Scientist: The target is a bacterial transcriptional repressor, possibly just one domain of it: MLTKWRKLVLDVINSSEKPLNAEDIYRLNNFKPNLSTVYRALNYLEKKSYISSVSFDGGTKYYFSKDKHFHFLYCTNCGKIEVFEECMASELEKKIKSKFGYLITDHVFYFKGLCKKCRKEVKGNE

The starting binder is an antibody Fv: VH: QVQLKQSGPGLVQPSQSLSITCTVSGFSLKNYFVHWVRQSPGKGLEWLGVIFLRGMTDYNTPFTSRLSINKDNSKSQVFFKMNSLQSNDTAIYYCARSNPDDFEVLDYWGQGTLVTVSA VL: DILLTQSPVILSVSPGERVSFSCRASQSVDDDLHWYQQRTNGSPRLLIKYASESADGIPSRFSGSGSGTDFTLSINSVESEDIADYYCQQDFGEPTTFGAGTKLELK

Predicted starting complex, target first:
């Protein structure tokens, strides 16, 4: 069952064009409900498959609507996350199905690297 | 091997401050929450507050004005400070961790710090 | 605050017996109810999370059941090492709260 706070958290995520962590949701909703309640809502919503999540370095989870086909770029230096919607997974899924016989039901794509700003910092410190 | 080891004073004078350091090993404070819970004969187990991954905190309402939790991820330490102690603050104080996925499920606990507030 | 009422206060049993611990919540907490064991002079130890999920490394003789307001922890064959206090905790509502505990002792 979706309580008032669970509905609010879900609406914030579904309205976002970017994946959000718990603190993003807390700030976007003017620090309501308490951050503890935001985390409880996120755990419920993910467990019930209303939302999806990704973690790039084993740390902070970022949440997004399960209806969105998001792919991510993650900067390993500053933590910047960029979203792209272009999907080339169908060709790879055909090859995997042919080779291994799986029914593919979902995928998550993301890349790790250095954003434009962080590339300049690394190159400048050489 | 997940461990939470606590240090700090055992006997405290009235109106003084309590400080406890919880040193963790076997996991990173970047990935787990740390909670503080106390246990007293009068009130049993009582949740005091939590520090989140990036250092934000949430405190149980009666303690908001006198409780401060901080941490240093690089030292694997969480710092608990409570001001203006009175005799009814006599308790065993615990730090305990939780996985963000299982928020407020406390899967590993420190050994506890007995705090006695003298009359 | 959500009140958790544990009963009985003390359970006295013989080794090998089955025992059950009761926890009743003042309002529904869905399955957000967790159980802890605390031996004398020890720290609480997580046994069961989400009413019925065994925590890592917990012997299979421990099981939990219930949802909503009425919850049960069971030990299907008590061993001497199970002598401890047992606490329930809810994290459905803010703040998280604990029951007052049930003491298990051997006859």
């Amino acid at each position: 069952m979706l309580t008032k706070w669970r509905k609010l958290v879900l609406d914030v995520i579904n309205s976002s064009e970017k994946p959000l962590n718990a603190e993003d949701i807390y700030r976007l909703n003017n620090f309501k409900p308490n951050l503890s309640t935001v985390y409880r809502a996120l755990n419920y919503l993910e467990k019930k498959s209303y939302i999806s999540s990704v973690s790039f370095d084993g740390g902070t989870k970022y949440y997004f609507s399960k209806d969105k086909h998001f792919h991510f770029l993650y900067c390993t230096n500053c933590g910047k996350i960029e979203v792209f919607e272009e999907c080339m997974a169908s060709e790879l899924e055909k090859k995997i199905k042919s080779k291994f016989g799986y029914l593919i039901t979902d995928h998550v794509f993301y890349f790790k690297g250095l954003c434009k700003k962080c590339r300049k910092e690394v190159k400048g410190n050489e | 091997q997940v461990q939470l080891k606590q240090s700090g004073p055992g006997l405290v004078q009235p109106s003084q401050s309590l400080s406890i350091t919880c040193t963790v090993s076997g996991f990173s404070l970047k990935n787990y929450f740390v909670h503080w819970v106390r246990q007293s004969p009068g009130k049993g187990l009582e949740w005091l507050g939590v520090i989140f991954l990036r250092g934000m905190t949430d405190y149980n309402t009666p303690f908001t004005s006198r409780l401060s939790i901080n941490k240093d991820n690089s030292k694997s330490q969480v710092f608990f400070k409570m001001n203006s102690l009175q005799s009814n603050d006599t308790a065993i104080y615990y730090c305990a961790r939780s996985n963000p996925d299982d928020f407020e499920v406390l899967d590993y606990w420190g050994q506890g710090t007995l705090v006695t507030v003298s009359a | 605050d959500i009140l958790l009422t544990q009963s009985p206060v003390i359970l006295s049993v013989s080794p090998g017996e089955r025992v059950s611990f009761s926890c009743r919540a003042s309002q529904s907490v869905d399955d957000d109810l967790h159980w802890y064991q605390q031996r004398t002079n020890g720290s609480p130890r997580l046994l069961i999370k989400y009413a019925s999920e065994s925590a890592d490394g917990i012997p299979s003789r421990f099981s939990g059941s219930g949802s909503g307001t009425d919850f049960t922890l069971s030990i299907n064959s008590v061993e001497s090492e199970d002598i401890a206090d047992y606490y329930c905790q809810q994290d459905f509502g803010e703040p998280t709260t604990f029951g007052a505990g049930t003491k298990l002792e051997l006859k």

What does the site look like?

Colleague: It is mostly helical, including Trp5, Arg6, Glu23 and a stretch from Leu35 to Lys47, with loop residues such as Thr3, Asn34 and Lys61. Unprefixed residues are the target's; H: and L: mark the antibody's heavy and light chains, each numbered sequentially. All structures and binding outcomes here are computed, with nothing measured. Each candidate is compared with the template, the best design so far.

Scientist: H:Phe33, in CDR-H1, rests against Tyr39. Is H:Phe33→Ile predicted to compromise binding?

Colleague: Yes, severely. The model cannot place this candidate reliably. A branched aliphatic side chain probably cannot reproduce the fit of a flat ring against Tyr39.

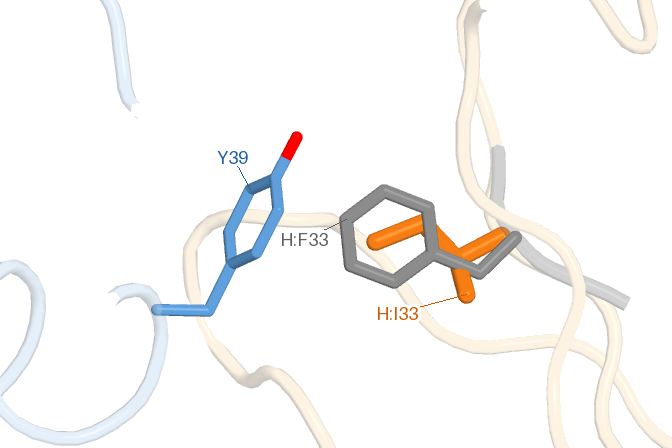
H:Phe33→Ile beside Tyr39, with the old side chain gray, the new one orange and target residues blue. Here and below, any dashes link polar atoms that lie close in one sampled model; the description keeps to bonds found in a majority of the models.

Scientist: H:Arg54, in CDR-H2, lies against Glu23 and near the like-charged Arg27. L:Asp31, in CDR-L1, forms a salt bridge with Lys47. Is H:Arg54→Leu + L:Asp31→Glu expected to bind worse than the template?

Colleague: Yes, far worse, with no dependable binding position. Leucine may suit those charged surroundings poorly, or the longer glutamate may misplace its charge, but the pair doesn't reveal which change is responsible.

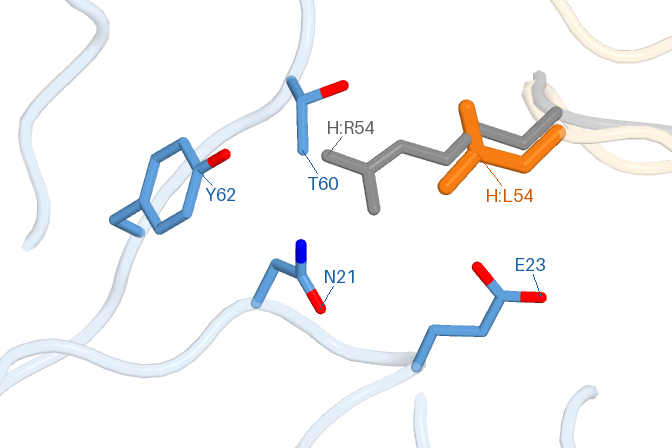
H:Arg54→Leu with Asn21, Glu23, Thr60 and Tyr62.

Scientist: In CDR-H3, H:Glu104 makes a salt bridge with Arg40. Does predicted binding rise after H:Glu104→Trp?

Colleague: No, it stays flat, so the template stands. Tryptophan lies against Arg40 instead. Either that contact compensates, or the salt bridge contributes little to begin with.

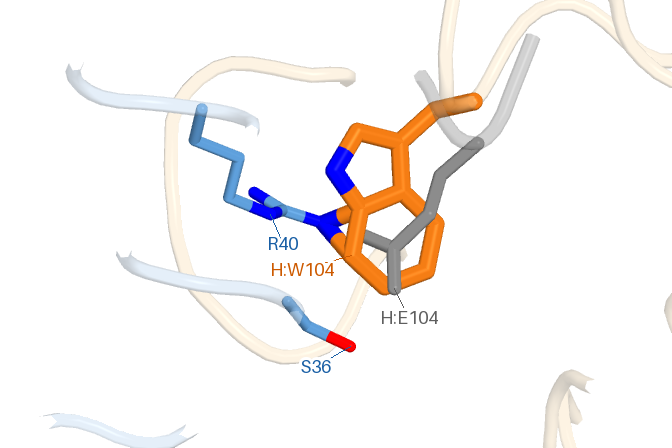
H:Glu104→Trp with Ser36 and Arg40.

Scientist: The backbone of H:Pro100, in the same loop, hydrogen-bonds to Asn43. Does H:Pro100→Leu make a better or a worse predicted binder?

Colleague: Neither; it stays comparable and isn't kept. Leucine retains the backbone bond and reaches Gly59 and Lys61. H:Asp58 gains a hydrogen bond to the Ser36 backbone, the H:Phe103 backbone bonds to Asn43, and L:Asp32 pairs with Arg6. But H:Phe103 loses its packing against Arg40, which may offset those gains.

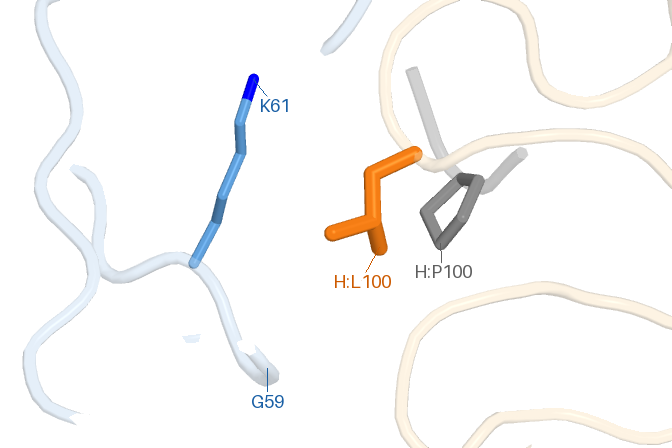
H:Pro100→Leu with Gly59 and Lys61.

Scientist: L:Glu94, in CDR-L3, hydrogen-bonds to Asn34 and Thr37, presses against Asn34 and Arg40, and forms a salt bridge with Arg40. Does L:Glu94→Thr improve modelled binding?

Colleague: No, it stays about the same, and the template is unchanged. Threonine just hydrogen-bonds to Arg40. The glutamate's network seems dispensable, perhaps because water competes well for such polar partners.

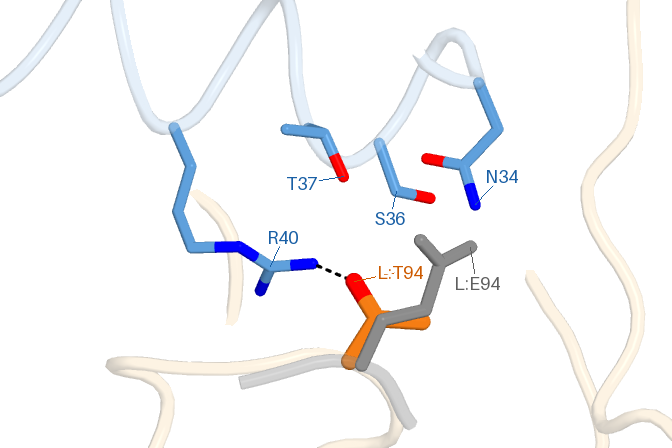
L:Glu94→Thr with Asn34, Ser36, Thr37 and Arg40.

Scientist: Back to H:Arg54, against Glu23 and close to Arg27. If I introduce H:Arg54→Glu, does predicted binding go down?

Colleague: No, it holds steady, so arginine stays. Glutamate still lies against Glu23. With both an acid and a base nearby, reversing the charge may simply trade one repulsion for another.

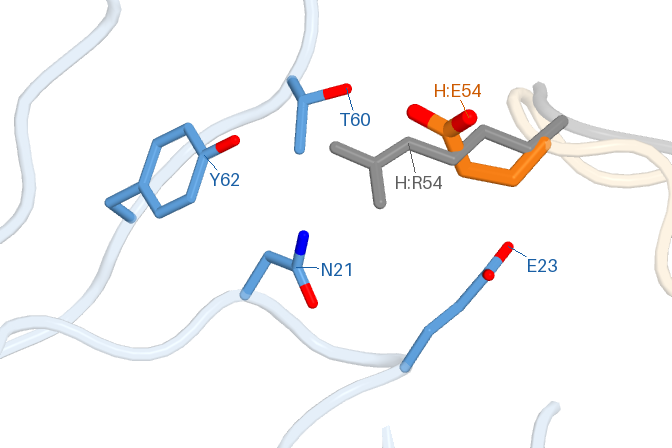
H:Arg54→Glu with Asn21, Glu23, Thr60 and Tyr62.

Scientist: H:Asp58, in CDR-H2, sits against Ser36 and hydrogen-bonds to it, while H:Asp102, in CDR-H3, only grazes Asn43. Would H:Asp58→Phe + H:Asp102→Leu compromise binding in the model?

Colleague: Yes, greatly, and no trustworthy complex emerges. Phenylalanine cannot supply the hydrogen bond to Ser36 and may crowd it. Still, leucine could also disturb CDR-H3, so neither change can take the blame alone.

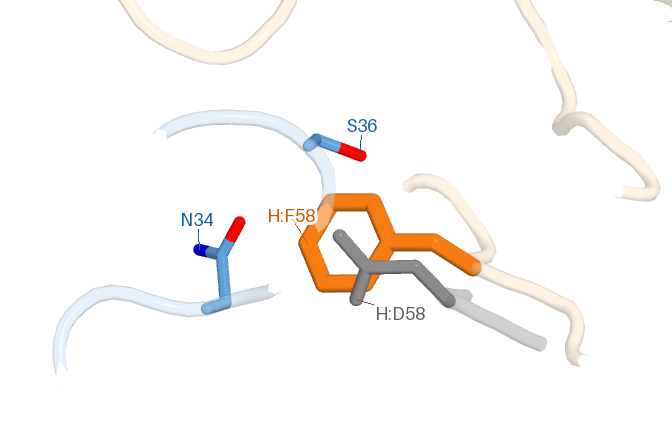
H:Asp58→Phe with Asn34 and Ser36.

Scientist: H:Phe52, in CDR-H2, nestles against Leu35, Ser36 and Tyr39. Is the H:Phe52→Pro candidate a weaker predicted binder?

Colleague: Yes, much weaker, and its placement is uncertain. Proline removes the broad ring that covers this patch and restricts the backbone, so it probably harms both packing and loop shape.

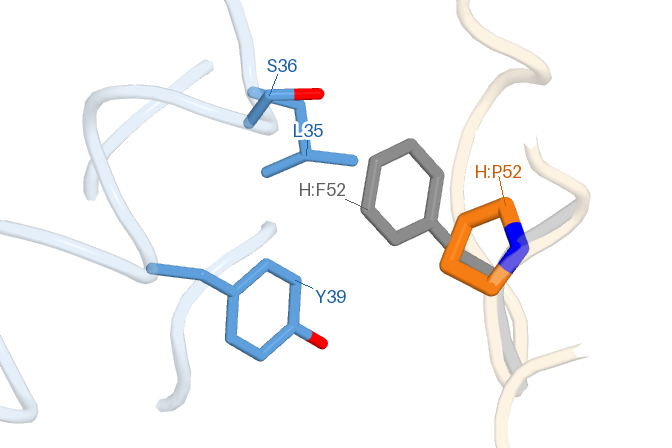
H:Phe52→Pro, laid onto the template's pose, with Leu35, Ser36 and Tyr39.

Scientist: The template still has H:Arg54 beside Glu23 and Arg27. Does computed binding rise with H:Arg54→Tyr?

Colleague: No, it falls, and the model doesn't settle on a position for it. Since arginine and glutamate are comparable here, this spot may prefer a flexible, charged side chain to a rigid ring. That would also fit the earlier leucine result, though it involves a second change.

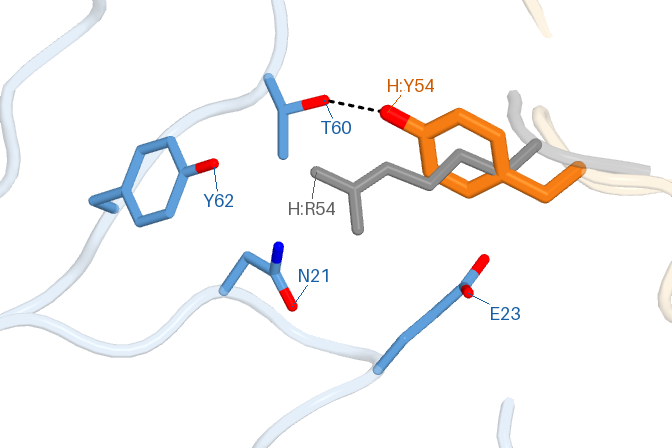
H:Arg54→Tyr with Asn21, Glu23, Thr60 and Tyr62.

Scientist: H:Glu104 pairs with Arg40, and L:Pro95, in CDR-L3, has no consistent contact with the target. Does H:Glu104→Leu + L:Pro95→Ser give a better or a worse binder in the predictions?

Colleague: A better one, and it becomes the template. Both new residues merely brush Arg40. The backbone of L:Gly93 now hydrogen-bonds to Arg40, that of H:Phe103 bonds to Asn43, and H:Asp58 bonds to the Ser36 backbone. L:Glu94 loses its hydrogen bonds to Asn34 and Thr37 and its salt bridge with Arg40. The loops may be settling into a closer backbone fit, but the gain cannot be assigned to either change.

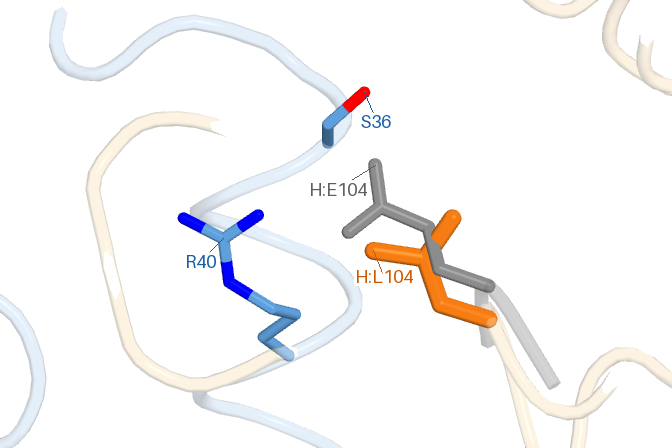
H:Glu104→Leu with Ser36 and Arg40.

Scientist: In this template, H:Asp101 of CDR-H3 lies against Lys61 and forms a salt bridge with it. It also bonds to Asn43 through its backbone and sits near the like-charged Glu46. Is H:Asp101→Asn predicted to bind better?

Colleague: Yes, binding goes up, and this is the new template. Asparagine hydrogen-bonds to Lys61, while the salt bridge and the backbone bond to Asn43 go. The likely benefit is that a neutral amide of similar size escapes repulsion from Glu46 and still engages the lysine.

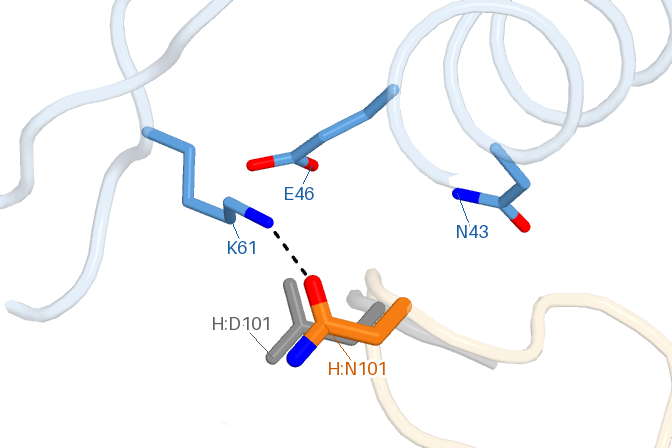
H:Asp101→Asn with Asn43, Glu46 and Lys61.

Scientist: H:Phe52 still covers Leu35, Ser36 and Tyr39. If I introduce H:Phe52→Tyr, is binding expected to drop?

Colleague: Yes, sharply, leaving no reliable picture of the complex. The added hydroxyl may lack room or a polar partner. Together with the proline result, this suggests a snug fit that needs phenylalanine's particular shape.

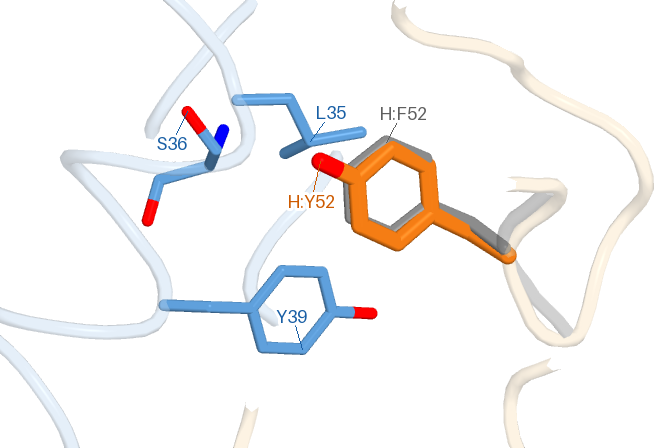
H:Phe52→Tyr with Leu35, Ser36 and Tyr39.

Scientist: L:Ser95 makes only a glancing contact with Arg40. Does L:Ser95→Thr compromise predicted binding?

Colleague: No, it matches the template, which keeps serine. Threonine has no persistent contact with the target, so this side chain probably adds little directly.

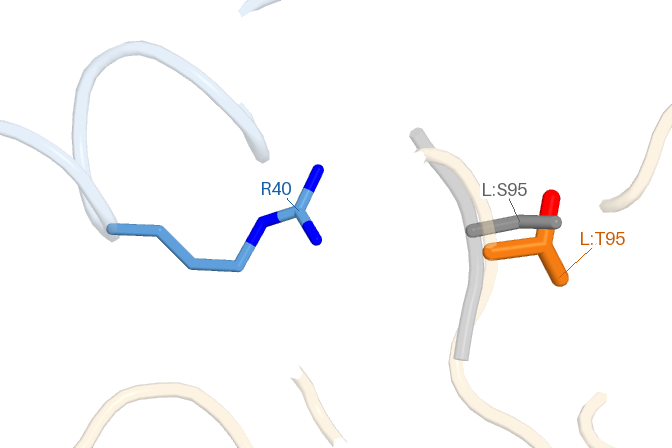
L:Ser95→Thr with Arg40.

Scientist: H:Phe103, in CDR-H3, fits against Ser36, Tyr39 and Arg40, and its backbone bonds to Asn43. Is H:Phe103→Ile modelled as worse at binding?

Colleague: Yes, far worse. Isoleucine still meets Tyr39 and Arg40 but loses Ser36 and the bond to Asn43, and H:Asp58 loses its bond to the Ser36 backbone. H:Asp58 now touches Asn34 and the H:Asn101 backbone bonds to Asn43, evidently without making up the loss. The ring probably fills space along the helix and holds neighboring contacts in register.

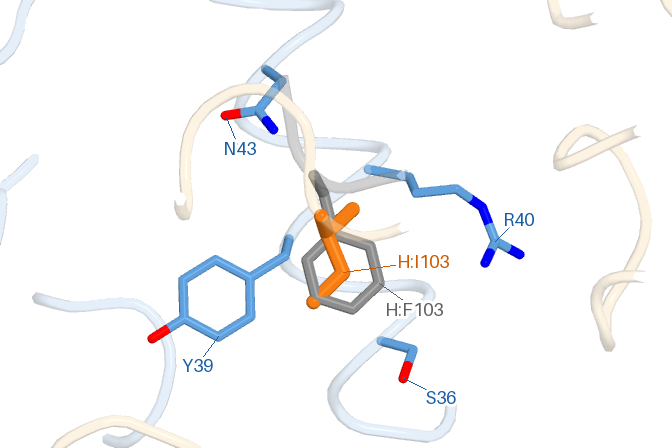
H:Phe103→Ile with Ser36, Tyr39, Arg40 and Asn43.

Scientist: Returning to H:Phe33 and its contact with Tyr39, does predicted binding rise after H:Phe33→Tyr?

Colleague: No, it falls steeply, and the binding position is unresolved. Isoleucine and tyrosine both fare badly, so neither hydrophobicity nor an aromatic ring seems sufficient. The space may fit a ring only if it carries no hydroxyl.

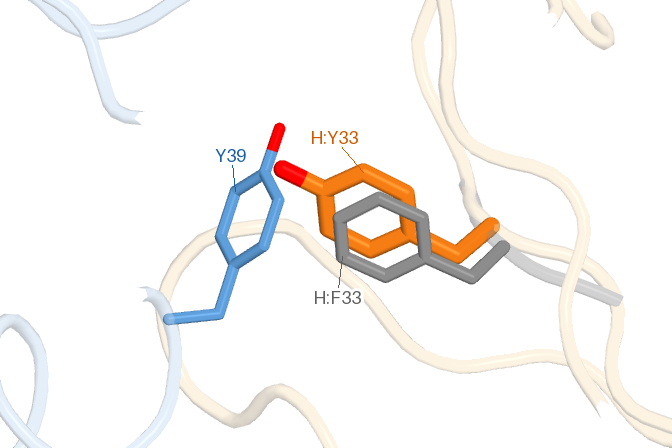
H:Phe33→Tyr with Tyr39.

Scientist: L:Gly93, in CDR-L3, hydrogen-bonds to Arg40 through its backbone. Does L:Gly93→Glu yield a better or a worse predicted binder?

Colleague: A better one, so it is carried forward. Glutamate forms a salt bridge with Arg6 and lies against Thr3, hydrogen-bonding to it. The backbone keeps its bond to Arg40 and adds one to Thr37. L:Glu94 now touches and hydrogen-bonds to Trp5, and H:Asp58 meets Asn34. The gain probably comes from extending the interface to the target's N-terminal region while preserving the backbone contact.

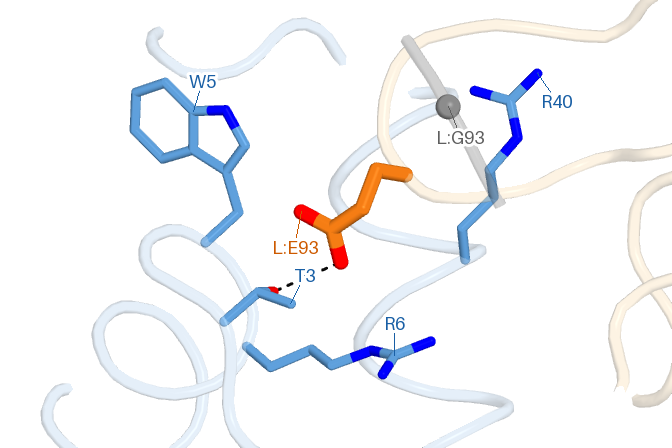
L:Gly93→Glu, with the old binder laid onto the new pose, beside Thr3, Trp5, Arg6 and Arg40.

Scientist: Which design is best overall?

Colleague: That last candidate, which carries H:Asp101→Asn + H:Glu104→Leu + L:Gly93→Glu + L:Pro95→Ser. It is predicted to bind far better than the start, with moderate confidence in the modelled interface. Its sequence is: VH: QVQLKQSGPGLVQPSQSLSITCTVSGFSLKNYFVHWVRQSPGKGLEWLGVIFLRGMTDYNTPFTSRLSINKDNSKSQVFFKMNSLQSNDTAIYYCARSNPNDFLVLDYWGQGTLVTVSA VL: DILLTQSPVILSVSPGERVSFSCRASQSVDDDLHWYQQRTNGSPRLLIKYASESADGIPSRFSGSGSGTDFTLSINSVESEDIADYYCQQDFEESTTFGAGTKLELK

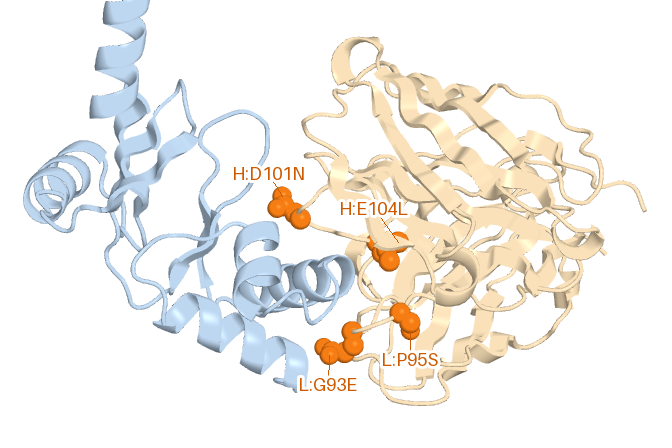
The whole final complex, with the target pale blue, the binder pale orange and side chains that differ from the start as orange spheres.

Scientist: So what does this target want from a binder?

Colleague: The predictions favor phenylalanine at H:33, H:52 and H:103, gathered around Tyr39 and its helix. Every replacement tried there, even tyrosine, is heavily penalized. They also support keeping H:Asp58 for hydrogen bonding to Ser36, although it is only changed as part of a pair. H:Met56, which covers Glu23, Tyr26 and Leu35, is untested.

Around that core, they favor a flexible, charged residue at H:54, where the final arginine pairs with Glu23, and a neutral amide at H:101, between Glu46 and Lys61. An acid at L:93 reaches Arg6, which L:Asp30 and L:Asp32 also engage in the final model, while L:Glu53 pairs with Lys47.

Arg40 appears well served by H:Phe103 and the CDR-L3 backbone, the arrangement seen with H:Leu104 and L:Ser95 together, and the starting salt bridges to it look expendable. H:100 and L:94 tolerate the alternatives tried. The predictions argue against altering the phenylalanine core, putting tyrosine at H:54 or leaving an acid beside Glu46.